# Substitutions in a minibinder against a MarR family regulator

The target was a DNA-binding transcriptional regulator of the MarR family.

Target sequence: MQEQHELGPAEMATWSSLMAVVLWLPGALDGALKTQGLSHHEFQILWWLSLSETGTCTMGDLAGNASVTPSHLSRIAARLESRGWIVRRPDPSDARFTLASLTEEGGRKVAECTPGYYATVREHLFSRLSPDQAQQLGVITGQILHSLNPACGPR

Starting binder sequence: ETLKELIEKLERLEVRNPKLKRAVEAFTGHFKEYLKKYGGNEELIEYAERLLREFIELVKAEEAQ

The predicted pose of the binder on its target:
Amino acid sequence: MQEQHELGPAEMATWSSLMAVVLWLPGALDGALKTQGLSHHEFQILWWLSLSETGTCTMGDLAGNASVTPSHLSRIAARLESRGWIVRRPDPSDARFTLASLTEEGGRKVAECTPGYYATVREHLFSRLSPDQAQQLGVITGQILHSLNPACGPR
Amino acid sequence: ETLKELIEKLERLEVRNPKLKRAVEAFTGHFKEYLKKYGGNEELIEYAERLLREFIELVKAEEAQ
Repeated sequence: MQEQHELGPAEMATWSSLMAVVLWLPGALDGALKTQGLSHHEFQILWWLSLSETGTCTMGDLAGNASVTPSHLSRIAARLESRGWIVRRPDPSDARFTLASLTEEGGRKVAECTPGYYATVREHLFSRLSPDQAQQLGVITGQILHSLNPACGPR
Repeated sequence: ETLKELIEKLERLEVRNPKLKRAVEAFTGHFKEYLKKYGGNEELIEYAERLLREFIELVKAEEAQ
């Protein structure tokens, strides 16, 4: 018996659709934020900080949450800090780690951008999905993410 | 290579597998529309160039079997 080495028709269709989404989605989200003076990754960092109760995260947690490399995060953080939207400082409990904190102005900036960002996410991802499909997509993407990076995604 | 040159490279590939051929034709269309929409945006063009290089290599690897 030969092992199956090809994608089946359903797998090929899914793979093709996923790759097209991977191609098109960053530009759609980035375009909506450029009028606000932000790239998508810049907004993501502010957004993750805004979800924290203290407005503060370690740089390591931010890199993981936003799915960016530490070197890329460092460059993003430098730009946000130069604009006065975050500050960075050593973690007082362990100086090997760096904390990033949202400033008052950074908080206002993310609050200004978030409604338009959510509208864009809703338009491009969710407007064509039923609630069940959206839930299933969340489960599916979490499983794939966990396989690719075991530190992320649900168990 | 530029995104336009990579698209031309994709168009020149001979693809015999019917399922892969349909995917190649669809992605050729996607990359052409992408170039039209984002041609002035260096970061988005470089992103698409990386994706298209990888896709071309995948197509070649599949056809070599």

All structures and effects on binding described here were computed, not measured.

## 1. A26E

Ala26, in the binder's second helix, had no consistent contact with the target. A26E was predicted to strengthen binding, and the mutant replaced the starting design as the incumbent. The longer glutamate only grazed target Ser16. A polar group may suit the neighbourhood of that hydroxyl, but so marginal a contact does not really explain the gain.

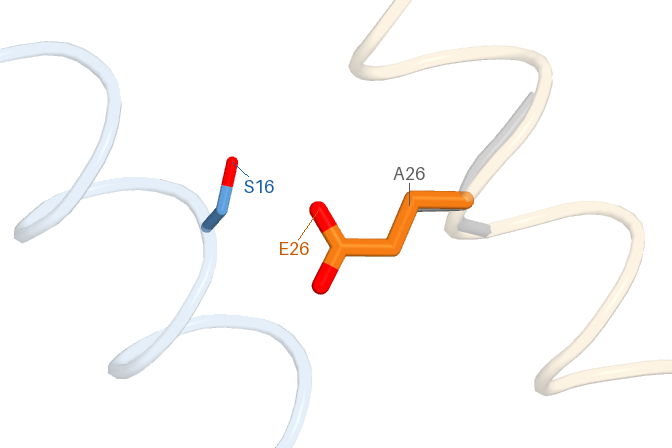
A26E near target Ser16, with the old binder laid onto the new pose, the old side chain in gray, the new one in orange and the target residue in blue. In every panel, a dashed line is a polar contact in that particular model; only those that persist from model to model count as bonds in the text.

## 2. Y47V

Tyr47, in the binder's third helix, hydrogen-bonded to the backbone of target Val22 and lay against Leu23 and Pro26. Valine here was predicted to weaken binding severely, and the mutant could not be placed reliably on the target. A short, branched side chain presumably could neither cover that surface nor supply the hydrogen bond.

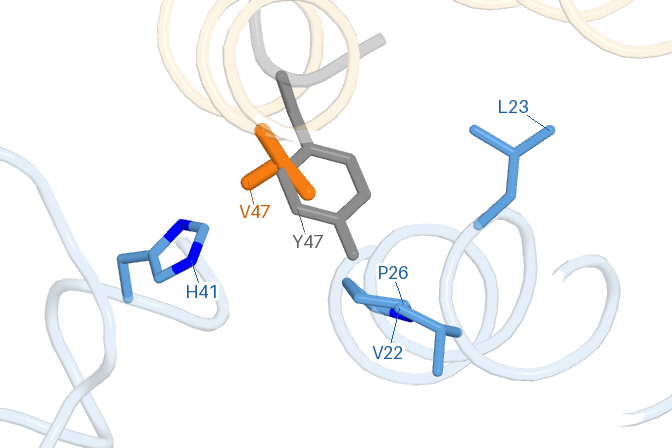
Y47V with target Val22, Leu23, Pro26 and His41.

## 3. F31W

F31W enlarged a ring in the binder's second helix that rested on target Leu23. Predicted binding became far weaker than the incumbent's. No trustworthy arrangement of the complex emerged, so the cause is uncertain, but the indole may have been too bulky for a space that accommodated phenylalanine.

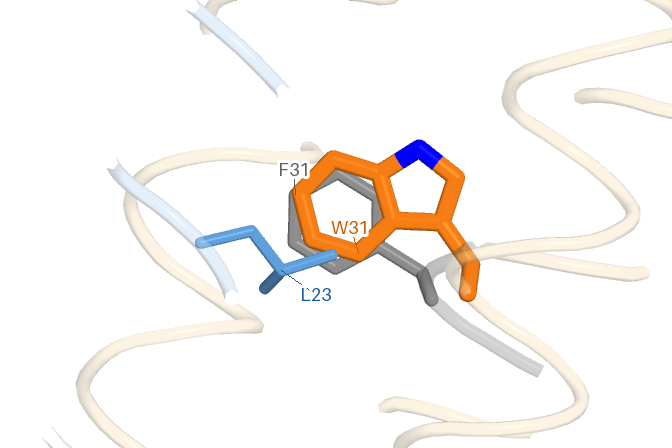
F31W beside target Leu23.

## 4. Y34R

One turn further along, binder Tyr34 leaned on target Leu23 and Trp24. Changing it to arginine was predicted to weaken binding greatly, leaving no well-defined complex. A flexible, charged side chain was probably a poor substitute for an aromatic ring against these largely nonpolar partners.

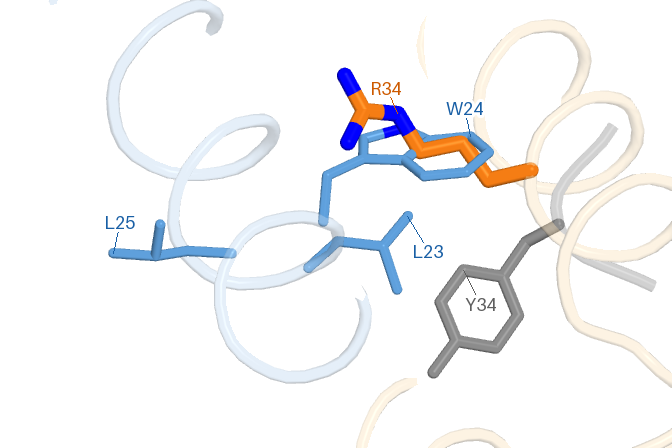
Y34R laid onto the earlier design's pose, with target Leu23, Trp24 and Leu25.

## 5. Y38F

Y38F removed the hydroxyl from a tyrosine in the binder's second helix that covered target Trp24 and Gly27. The substitution was predicted to weaken binding, so tyrosine stayed. Phenylalanine still touched the same residues, which suggests that the hydroxyl contributed something beyond packing, perhaps a polar interaction.

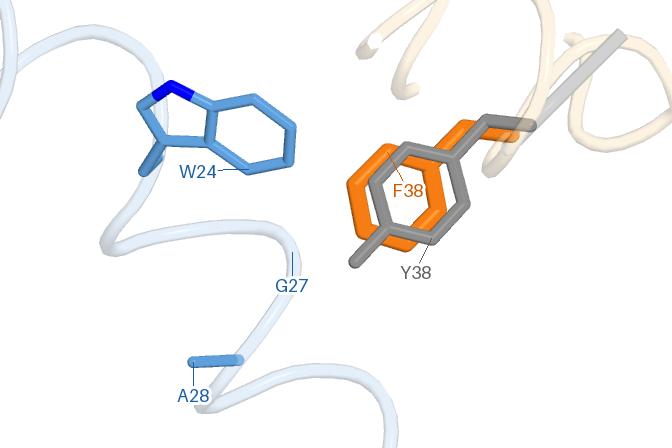
Y38F with target Trp24, Gly27 and Ala28.

## 6. N17H

Asn17 sat in a binder loop, just brushing target Glu6. With histidine there, predicted binding was essentially unchanged, and the incumbent stood. His17 found no regular partner on the target, so the original glancing contact was probably worth little.

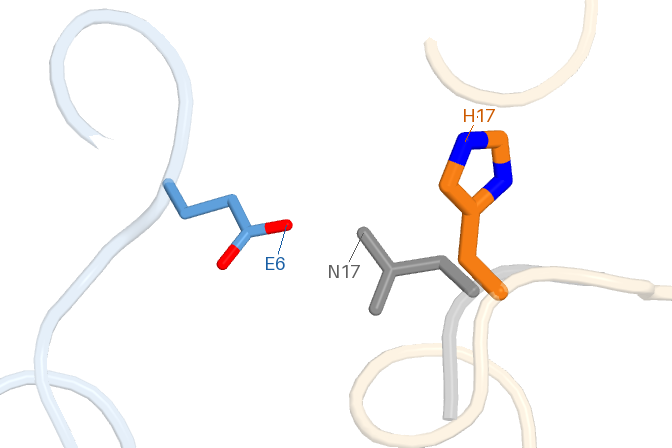
N17H near target Glu6.

## 7. Y34M

Y34M offered target Leu23 and Trp24 a flexible, nonpolar side chain in place of the binder's tyrosine. It was predicted to weaken binding sharply, and the binder's position became uncertain. Hydrophobicity alone seemed insufficient, perhaps because methionine lacks the rigid, flat face of a ring.

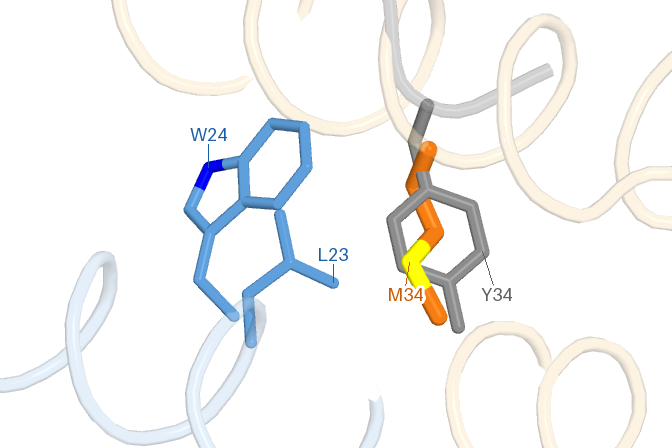
Y34M with target Leu23 and Trp24.

## 8. Y47S

Y47S kept a hydroxyl but removed the ring where binder Tyr47 met target Leu23 and Pro26 and bonded to the Val22 backbone. The prediction was for much weaker binding, with no dependable bound structure. Serine holds its hydroxyl close to the helix, probably too close to reach the same partner, and offers little surface for packing.

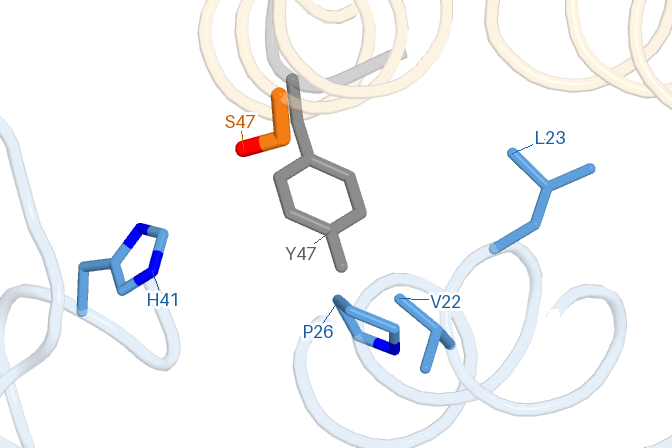
Y47S with target Val22, Leu23, Pro26 and His41.

## 9. L58W

Leu58, in the binder's third helix, lay against target Trp15. Tryptophan at this position was predicted to strengthen binding, making A26E/L58W the incumbent. Trp58 engaged the same target residue, so the gain may have come from a broader aromatic surface against an existing partner.

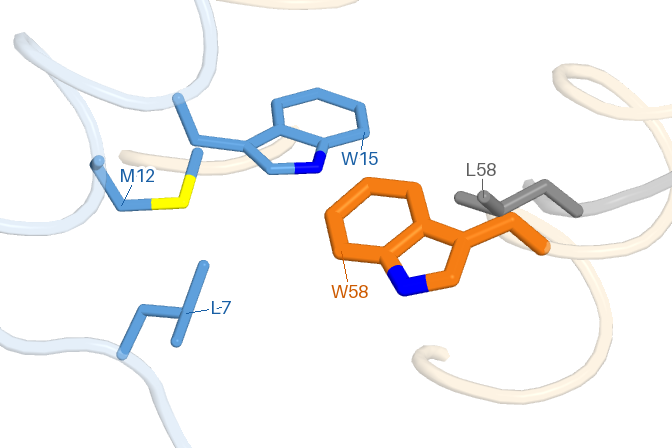
L58W with target Leu7, Met12 and Trp15.

## 10. F27G

F27G removed a whole side chain from the binder's second helix, where Phe27 spanned target Ser16, Met19 and Ala20. Modelled binding hardly moved, and the substitution was not kept. Gly27 made no persistent contact with the target. The contacts do not explain this tolerance, though it suggests that a ring can sit in an interface while adding little to it.

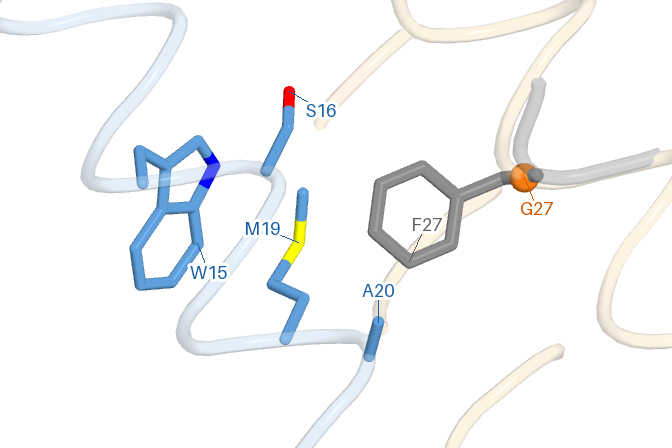
F27G with target Trp15, Ser16, Met19 and Ala20.

## 11. Y47D

Y47D put a short carboxylate where the binder's tyrosine had contacted target Leu23, Pro26 and the Val22 backbone. This was predicted to weaken binding by a wide margin. Asp47 instead touched and hydrogen-bonded to target His41, while binder Asn41 gained a hydrogen bond to target Asp30. These polar contacts apparently could not make up for the lost ring and its backbone bond.

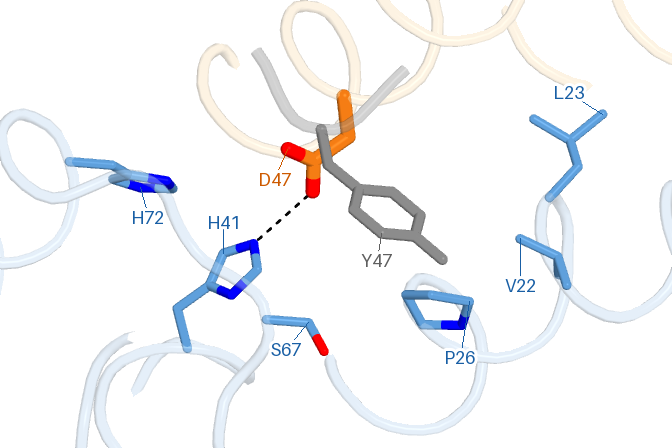
Y47D with target Val22, Leu23, Pro26, His41, Ser67 and His72.

## 12. Y34L

In Y34L, a branched aliphatic group replaced the binder ring that adjoined target Leu23 and Trp24. Computed binding weakened drastically, and no convincing docked arrangement remained. As with methionine, the likely shortcoming was shape, since leucine is amply hydrophobic but presents no aromatic face.

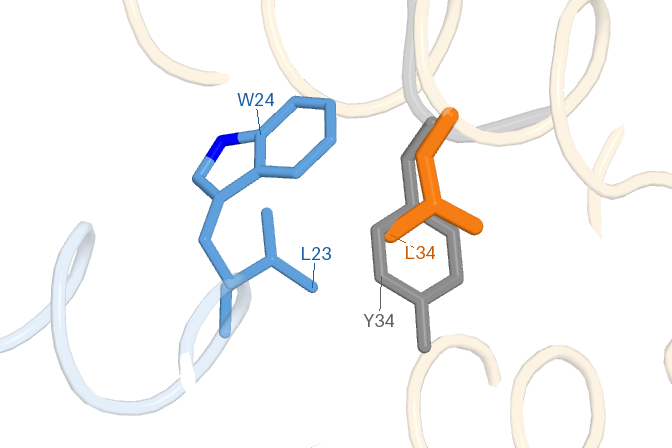
Y34L laid onto the earlier design's pose, with target Leu23 and Trp24.

## 13. Y34F

Y34F took only the hydroxyl from binder Tyr34, the neighbour of target Leu23 and Trp24. The mutant was predicted to bind about as well as the incumbent, which remained in place. Phe34 preserved the packing against both residues. Set beside arginine, methionine and leucine, this pointed to the aromatic ring as the important feature and the hydroxyl as dispensable.

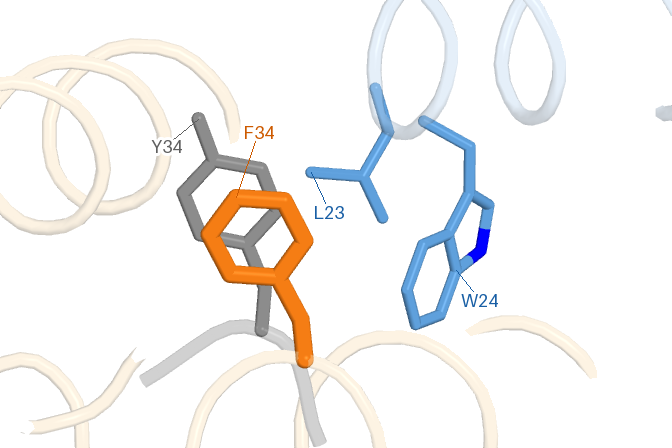
Y34F with target Leu23 and Trp24.

## 14. L51Y

Leu51, in the binder's third helix, touched target Leu23. Substituting tyrosine had no appreciable effect on predicted binding, and leucine was retained. Tyr51 contacted target Val22 as well as Leu23 and hydrogen-bonded to the Met19 backbone. The cost of stripping water from the hydroxyl, or of fitting the larger group, may have cancelled any benefit.

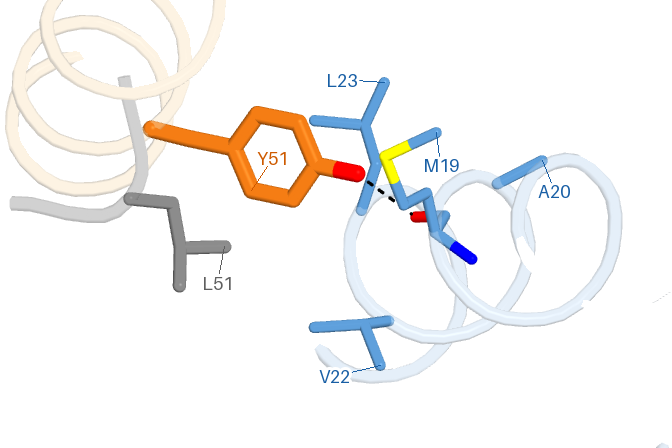
L51Y with target Met19, Ala20, Val22 and Leu23.

## 15. E43D

Glu43, near the start of the binder's third helix, hydrogen-bonded to Ser39 in a target loop. E43D, which shortened it by one methylene, was predicted to strengthen binding greatly, and A26E/E43D/L58W became the incumbent.

Asp43 kept the bond to target Ser39, added another to His72, nestled against Ser39, His41 and His72, and formed a salt bridge with Arg79. Elsewhere, binder Asn41 gained a hydrogen bond to target Asp30, binder Glu46 met target His72, and binder Arg50 bonded to the backbone of target Ser67. The shorter acid probably let this part of the binder settle more snugly onto the polar patch. That seemed to outweigh both its proximity to the like charge of target Glu42 and the loss of contact between binder Tyr47 and target Leu23.

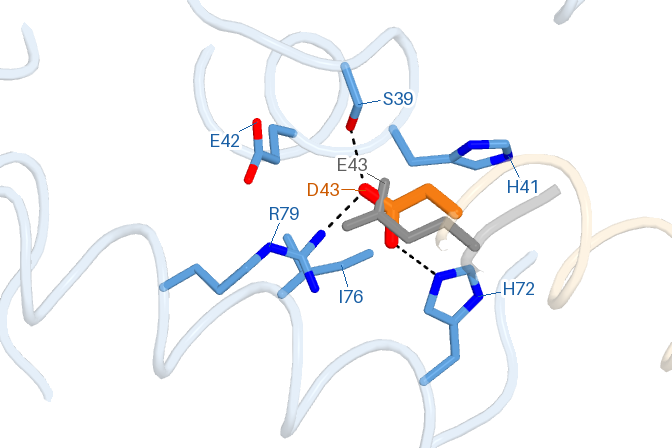
E43D with target Ser39, His41, Glu42, His72, Ile76 and Arg79.

## 16. F27R

F27R introduced a positive charge where binder Phe27 lay across target Ser16, Met19 and Ala20. Predicted binding stayed level with the incumbent's, and phenylalanine was kept. Arg27 held on to Met19 alone, and binder His30 lost its contact with target Ala20. Together with the glycine mutant, this implied that little depended on the side chain at position 27.

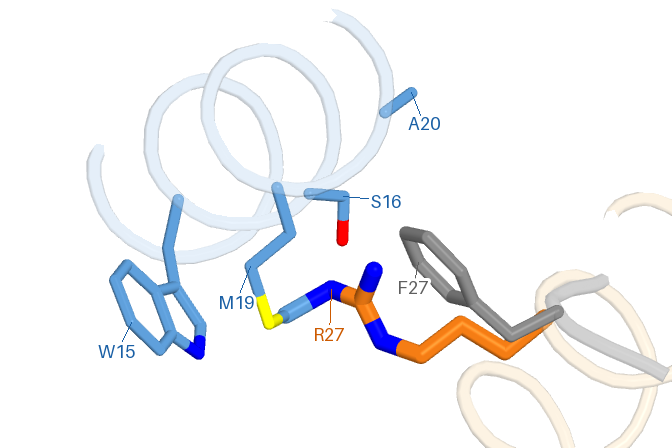
F27R with target Trp15, Ser16, Met19 and Ala20.

## 17. R50G

From the binder's third helix, Arg50 reached a target loop, bonding to the Ser67 backbone and resting on Thr69. R50G was predicted neither to strengthen nor to weaken binding noticeably, and it was not carried forward. Glycine lost these contacts, suggesting that the arginine's hydrogen bond had accompanied the gain from E43D without being necessary for it.

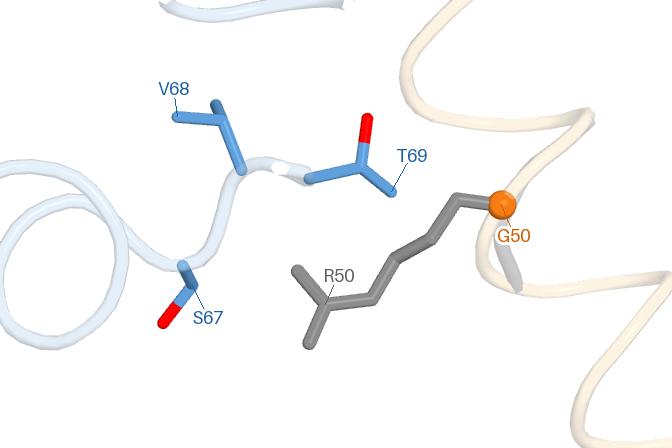
R50G with target Ser67, Val68 and Thr69.

## 18. R50E

R50E reversed the charge of the same binder residue, next to target Ser67 and Thr69. Binding was computed to be much the same, so the incumbent stood. Glu50 still lay against Thr69 but lacked the backbone bond. The position may have been exposed enough for water to accommodate either charge.

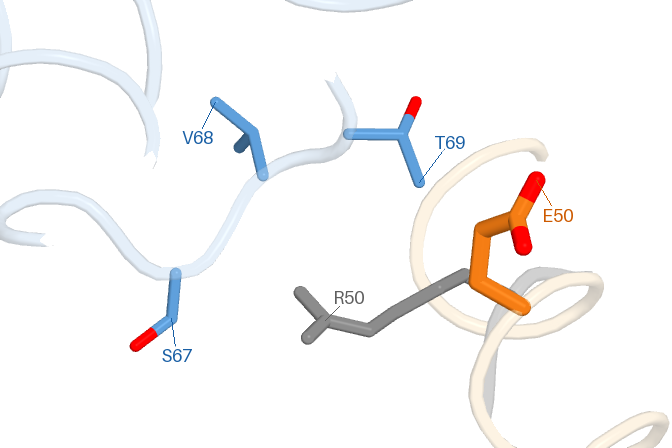
R50E with target Ser67, Val68 and Thr69.

## 19. N17V

N17V placed a nonpolar side chain in the binder loop where asparagine skimmed target Glu6. It left predicted binding about where it was and was not adopted. Val17 had no lasting target contact, although binder Lys19 gained a hydrogen bond to the backbone of target Leu7. As with histidine, the result suggested a peripheral position.

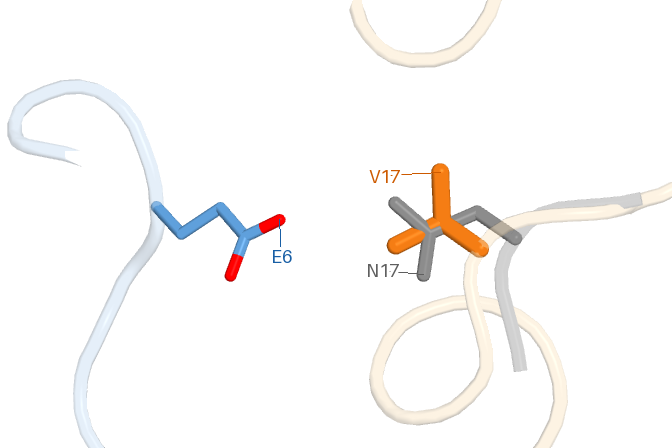
N17V near target Glu6.

## The best design and what the target favors

The best design was A26E/E43D/L58W, which had a confidently modelled interface and was predicted to bind far more strongly than the starting binder.

Final binder sequence: ETLKELIEKLERLEVRNPKLKRAVEEFTGHFKEYLKKYGGNEDLIEYAERLLREFIEWVKAEEAQ

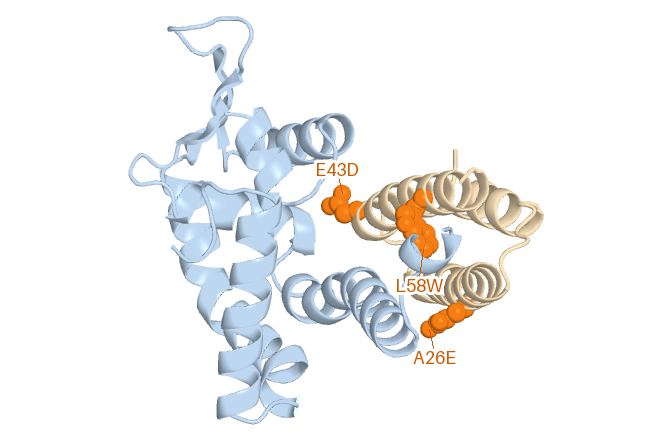
The whole final complex, with the target in pale blue, the binder in pale orange and the side chains of A26E/E43D/L58W as orange spheres.

The predictions favored a binder that laid aromatic rings along the target's helical surface from Val22 to Gly27. Binder position 34 needed a ring, either tyrosine or phenylalanine. Position 47 favored tyrosine, which combined packing with a hydrogen bond to the target Val22 backbone, although no mutant tested the ring without its hydroxyl. Position 31 preferred phenylalanine to tryptophan. Position 38 preferred tyrosine to phenylalanine, and its hydrogen bond to the target Gly27 backbone in the final model offered a plausible reason.

At the polar patch formed by target Ser39, His41, His72 and Arg79, the predictions strongly favored aspartate over glutamate at binder position 43, so reach mattered even at equal charge. They also favored glutamate at binder position 26 and tryptophan at 58. Neither was among the steady contacts of the final model, however, which leaves the structural basis of those gains uncertain.

Binder positions 17, 27, 50 and 51 tolerated the substitutions tried, and adding or removing a hydrogen bond there did little to predicted binding. The changes to avoid, according to the predictions, were a nonaromatic residue at binder position 34, a short side chain at 47, extra bulk at 31 and loss of the hydroxyl at 38.